Q: The target is mitochondrial 3-hydroxyisobutyrate dehydrogenase from Colletotrichum, possibly a single domain of it.

Target sequence: MGLAMATNLQKHLSQKQTPNLRFYNRTESRGAILKQLGGIPSTIRELVANSDIIFLSLSDDAAVESVLVEMLEESPNHLDKKIVVDTTTIQPSTSVKAKLMLQERGANYVAAPVVGTFPTAAKGQLLWILAGKEASVDAVSPYIIGAMGRAAVILGEDVSLASLMKSIA

Starting minibinder: QFSSKIEKKLLRKLKKVPGPEAKETLKKVLEWFKEKGITSKEEMIKYLKKFAKIYKKIQNLLFNN

A: All structures and binding outcomes described here are computational predictions, not experimental measurements.

Q: What happens when the binder takes F51R and I58V?

A: The calculation strongly disfavors the pair and cannot place the variant reliably. In binder helix 3, Phe51 originally rests on target Leu161, Leu164 and Met165, and Ile58 on target Leu127, Ile129, Met165 and Ala169. Putting a charge against this hydrophobic surface is probably costly, though the shorter Val58 may contribute.

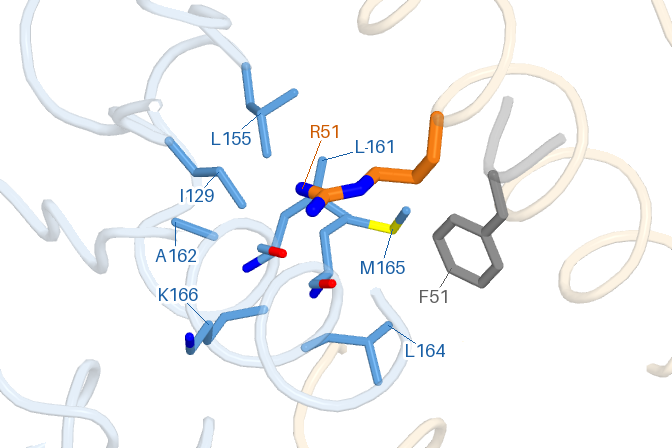
F51R overlaid on the earlier pose near target Leu161, Leu164 and Met165, with the old side chain gray, the new orange and target residues blue. Each close-up shows one of several predicted models, with close polar atoms joined by dashes; the description keeps to bonds found in a majority of the models.

Q: How do E21K and N65W fare?

A: They are favored and become the running best. Lys21 in helix 2 grazes target Ile168 and Ala169, where glutamate had no stable contact. At the binder's tail, Asn65 only brushed target Arg150, while the broad ring of Trp65 lies against Gly116, Thr120 and Arg150. Either mutation could be responsible.

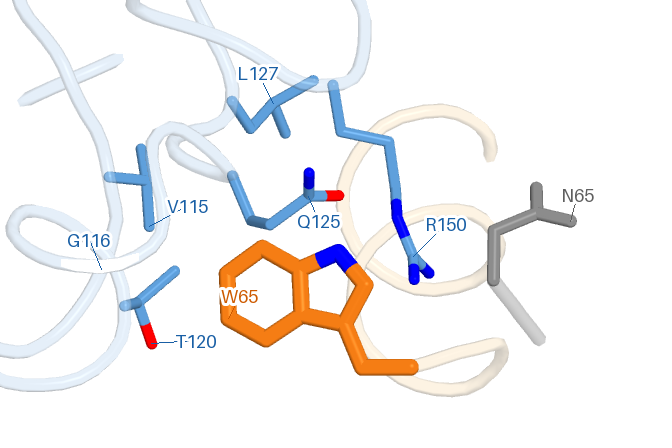
N65W beside target Gly116, Thr120 and Arg150.

Q: What about P18M?

A: The calculation favors it strongly, and it is carried forward. Pro18 in helix 1 had no lasting target contact, whereas Met18 reaches target Ile168, although Trp65 leaves target Thr120. A flexible hydrophobic chain suits isoleucine, and removing proline may also ease the helix.

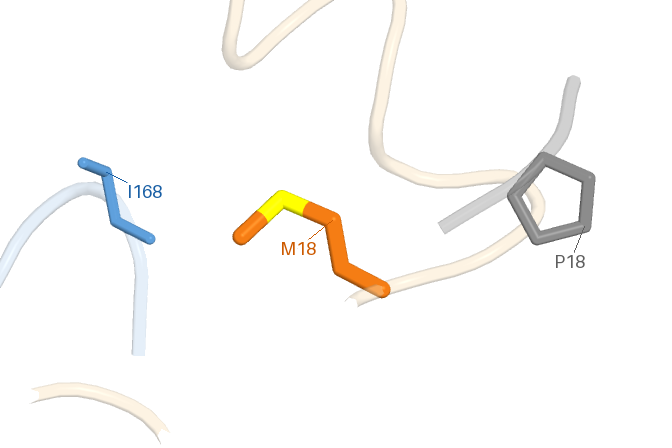
P18M near target Ile168, with the old binder overlaid on the new pose.

Q: What does the reversal W65N do?

A: The calculation is indifferent, so Trp65 stays. In this comparison tryptophan has no persistent contact, and asparagine just skims target Arg150. That hints that Lys21 mattered more in the earlier pair.

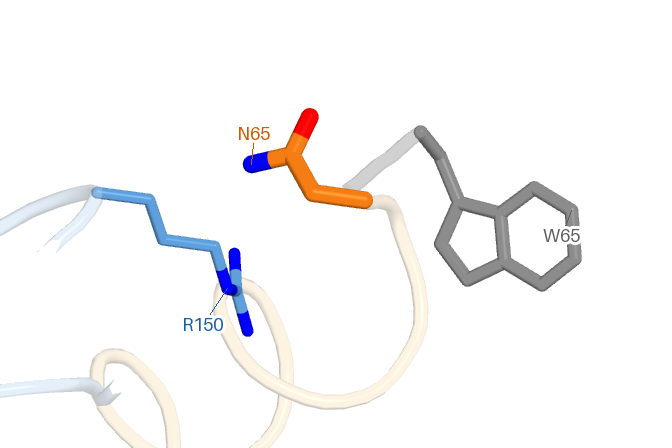
W65N near target Arg150, with the old binder overlaid on the new pose.

Q: And K23P with F51I?

A: This variant is favored and becomes the running best. Position 23 in helix 2 stays off the target. Ile51 keeps target Leu164 and Met165 but releases Leu161, which binder Trp32 and Ile54 take up. The smaller side chain may let its neighbors settle closer, but neither mutation is isolated, and some contacts vanish, including that of Met18 with target Ile168.

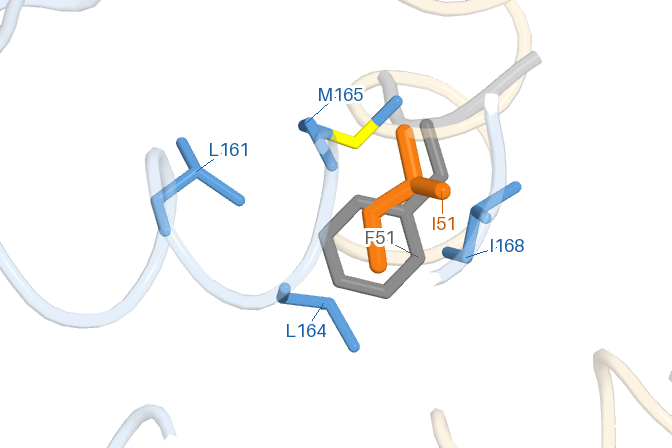
F51I among target Leu161, Leu164, Met165 and Ile168.

Q: How does the calculation treat K21M and V29A?

A: It disfavors them. Lys21 by now hydrogen-bonds to the backbone of target Ile168, which methionine's side chain cannot do. In helix 2, Val29 lightly touches target Leu164 and Ile168, and alanine retains only Leu164. The lost bond is a plausible cause, as is the thinner packing.

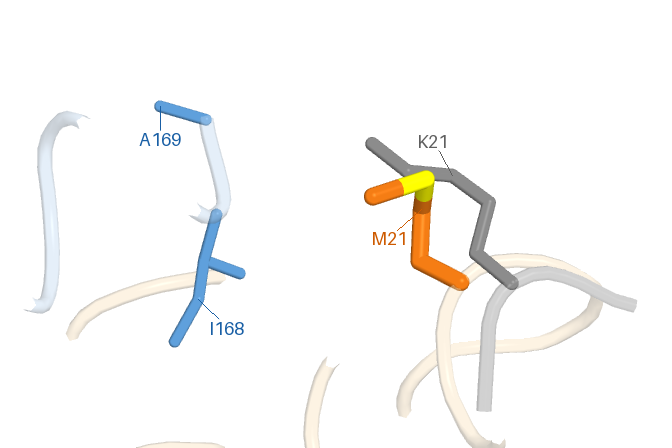
K21M beside target Ile168 and Ala169.

Q: What comes of K50R?

A: It is neutral in the calculation and is not kept. Lys50 in helix 3 brushes target Leu161, while arginine hydrogen-bonds to the backbone of target Leu155. Perhaps that bond merely replaces one with water.

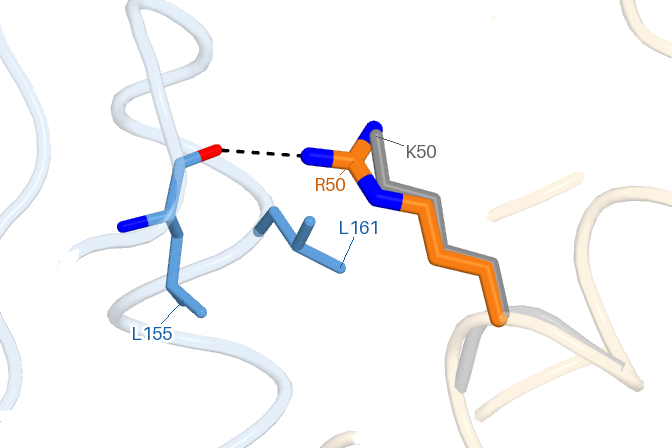
K50R near target Leu155 and Leu161.

Q: What of K16P with T25A?

A: The prediction hardly moves, and the running best stands. Position 16 in helix 1 remains away from the target. Ala25 in helix 2 sits against target Ile168 as threonine did, so the hydroxyl seems dispensable. Binder Met18 and Lys28 gain contact with that isoleucine while Tyr55 shifts to target Ala169.

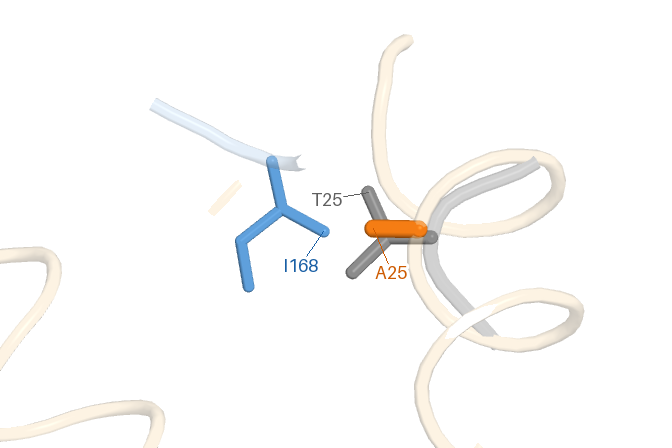
T25A against target Ile168.

Q: What if K13M accompanies W65N?

A: The pair is neither favored nor disfavored, and is left behind. Position 13 in helix 1 engages nothing on the target. Here Trp65 covers target Thr120, Gln125 and Arg150, and asparagine keeps only Arg150, again suggesting that the ring adds little.

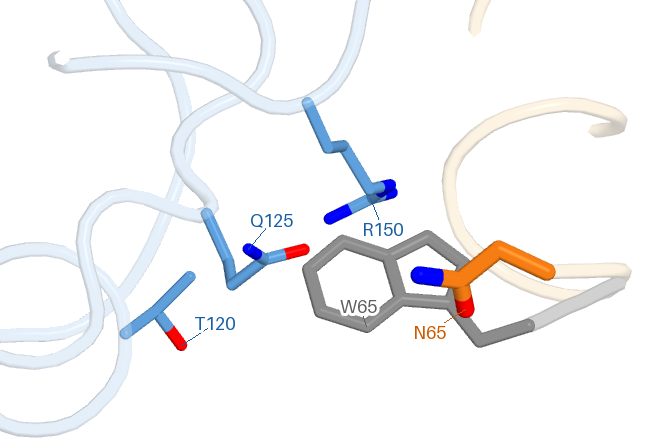
W65N beside target Thr120, Gln125 and Arg150.

Q: How about V29I with K50R?

A: The calculation rates this level with the running best, which stays. Ile29 grazes only target Leu164, so its extra carbon adds no packing. Arg50 again bonds to the backbone of target Leu155 without evident benefit.

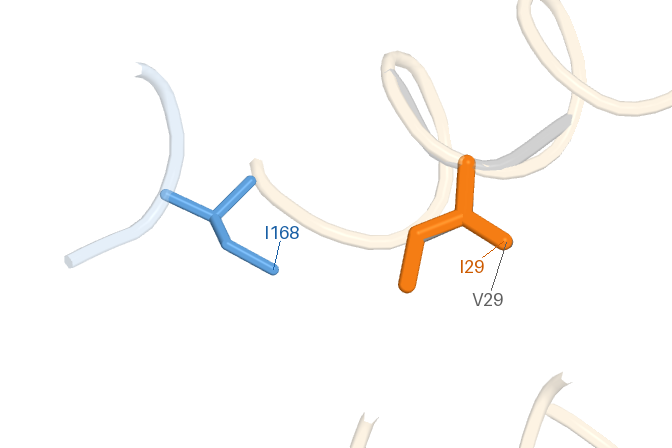
V29I near target Ile168.

Q: What does I51V do?

A: It leaves predicted binding about the same and is not adopted. Valine holds target Met165 but loses Leu164, while binder Lys57 gains target Val153. A smaller hydrophobic residue apparently suffices here.

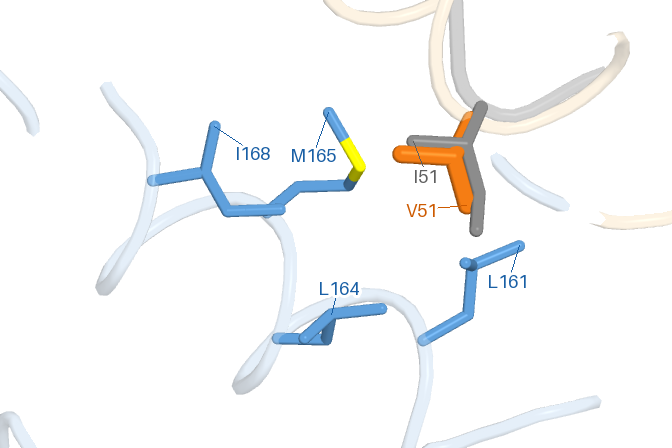
I51V among target Leu161, Leu164, Met165 and Ile168.

Q: And I54V?

A: The calculation shows no preference, so Ile54 remains in helix 3. Valine keeps target Leu155 and Met165 but gives up Leu161. Binder Lys50 then leans on that leucine, possibly compensating.

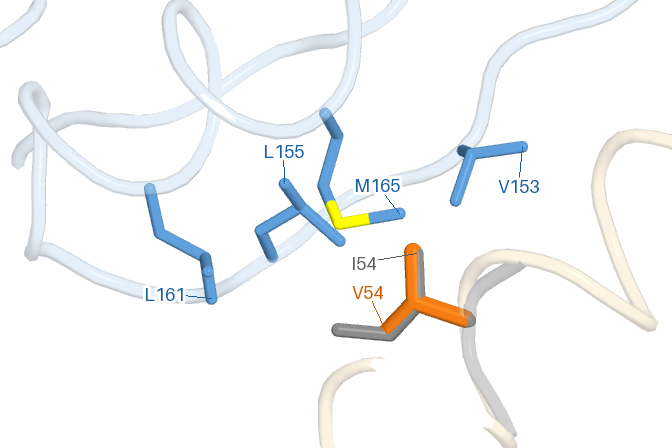
I54V near target Val153, Leu155, Leu161 and Met165.

Q: What follows from Y47A and L48V?

A: They make no real computed difference and are not carried forward. Both helix 3 positions lack stable target contacts before and after, which probably explains the tolerance for smaller side chains.

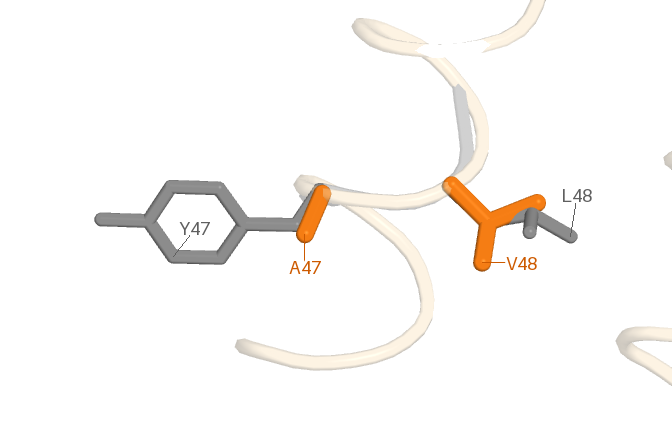
Y47A and L48V, with no target residue close enough to draw.

Q: How do K36L and L61A turn out?

A: They are disfavored. Lys36 in helix 2 forms a salt bridge with target Asp158, while uncharged leucine only skims target Ser160. In helix 3, Ala61 still meets target Leu127 but lacks the backbone hydrogen bond Leu61 made to target Arg150. Either loss could account for the decline.

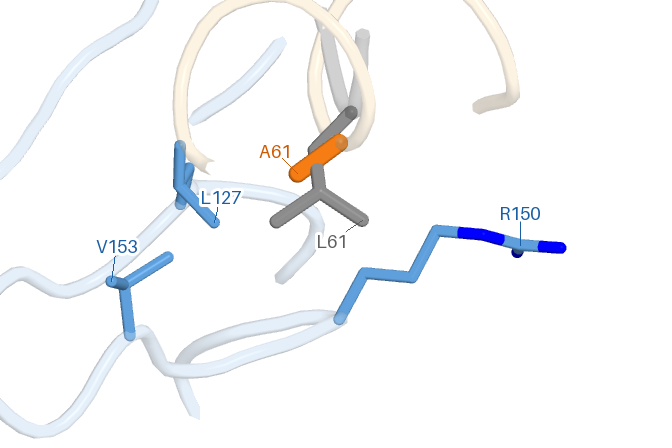
L61A near target Leu127, Arg150 and Val153.

Q: What is the effect of K28R?

A: The computed result is essentially unchanged, and Lys28 stays in helix 2. Arginine still lies against target Ser167 but drops lysine's hydrogen bond to its backbone, so that bond appears nonessential.

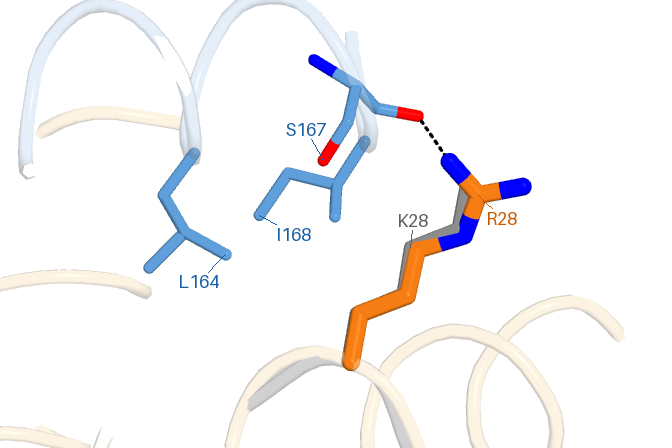
K28R beside target Leu164, Ser167 and Ile168.

Q: What about W32S with L62Y?

A: The calculation heavily disfavors this variant. Trp32 in helix 2 spans target Pro92, Leu161 and Leu164 and hydrogen-bonds to Ser160, whereas serine scarcely reaches Leu164. In helix 3, Leu62 contacts target Val115 and Leu127, but tyrosine keeps only Val115. Losing the tryptophan's broad hydrophobic cover is the likelier cause, though the two are not separated.

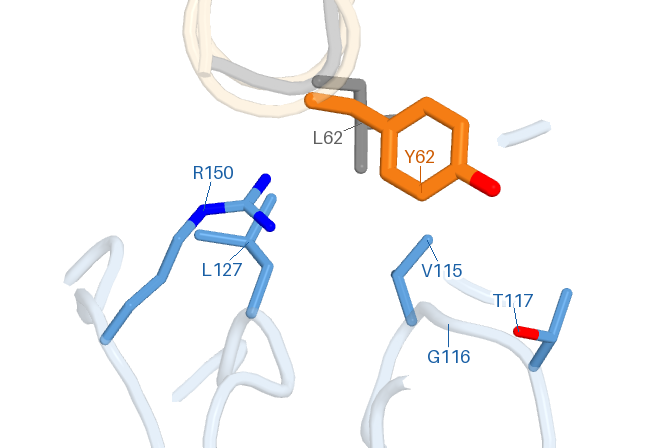
L62Y near target Val115, Leu127 and Arg150.

Q: How are K21W and W65T judged?

A: The pair is disfavored. Trp21 forfeits the hydrogen bond to target Ile168 and finds no other steady contact, and binder Tyr55 also leaves Ile168. Thr65 keeps only target Arg150. Since asparagine at 65 does likewise without penalty, suspicion falls on position 21.

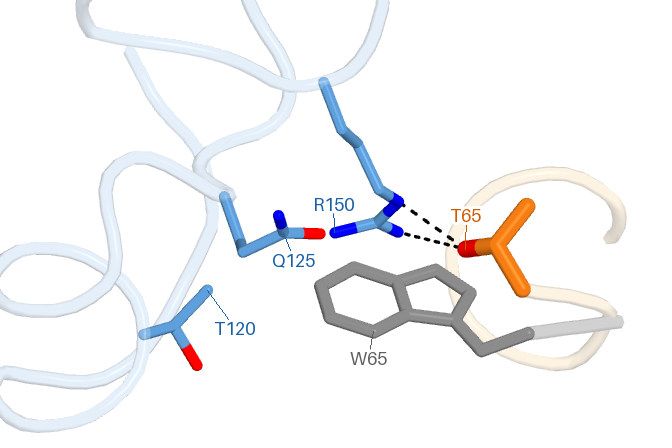
W65T beside target Thr120, Gln125 and Arg150.

Q: And V29R with E35I?

A: These are strongly disfavored by the calculation. Arg29 just grazes target Leu164, and Ile35 in helix 2 loses glutamate's faint contact with target Pro92 and Ser93. Such small contact changes do not explain the drop, though a bulky charge may fit poorly beside the hydrophobic patch.

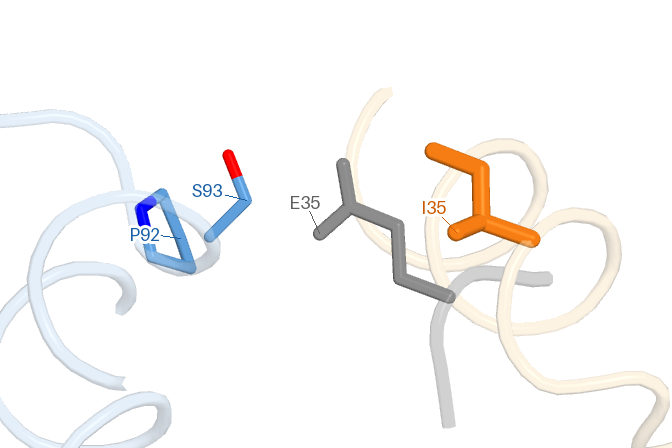
E35I near target Pro92 and Ser93.

Q: Which design comes out best overall?

A: The one carrying P18M, E21K, K23P, F51I and N65W, which the calculation strongly favors over the start, with a confidently modelled interface.

Its sequence: QFSSKIEKKLLRKLKKVMGPKAPETLKKVLEWFKEKGITSKEEMIKYLKKIAKIYKKIQNLLFNW

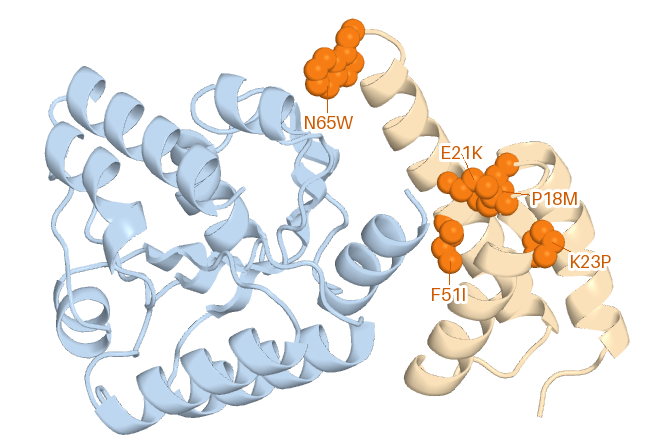
The final complex, with the target pale blue, the binder pale orange and side chains that differ from the start as orange spheres.

Q: What does this target want from a binder?

A: The predictions favor hydrophobic cover of target Leu161, Leu164, Met165 and Ile168. Binder Trp32 supplies a large ring, positions 51 and 54 accept isoleucine or valine, and Thr25, Tyr55 and Ile58 complete the packing. Leu61 and Leu62 extend it to target Leu127 and Val115. Methionine is preferred to proline at 18, although its contact comes and goes.

Around that core, the predictions favor keeping Lys21 for the backbone of target Ile168 and Lys36 for target Asp158, while positions 28, 50 and 65 tolerate the alternatives tried. They argue against arginine at 29 or 51, shrinking Trp32 or Leu61, tyrosine at 62, and hydrophobic replacements for Lys21 or Lys36, though each of those warnings rests on paired mutations.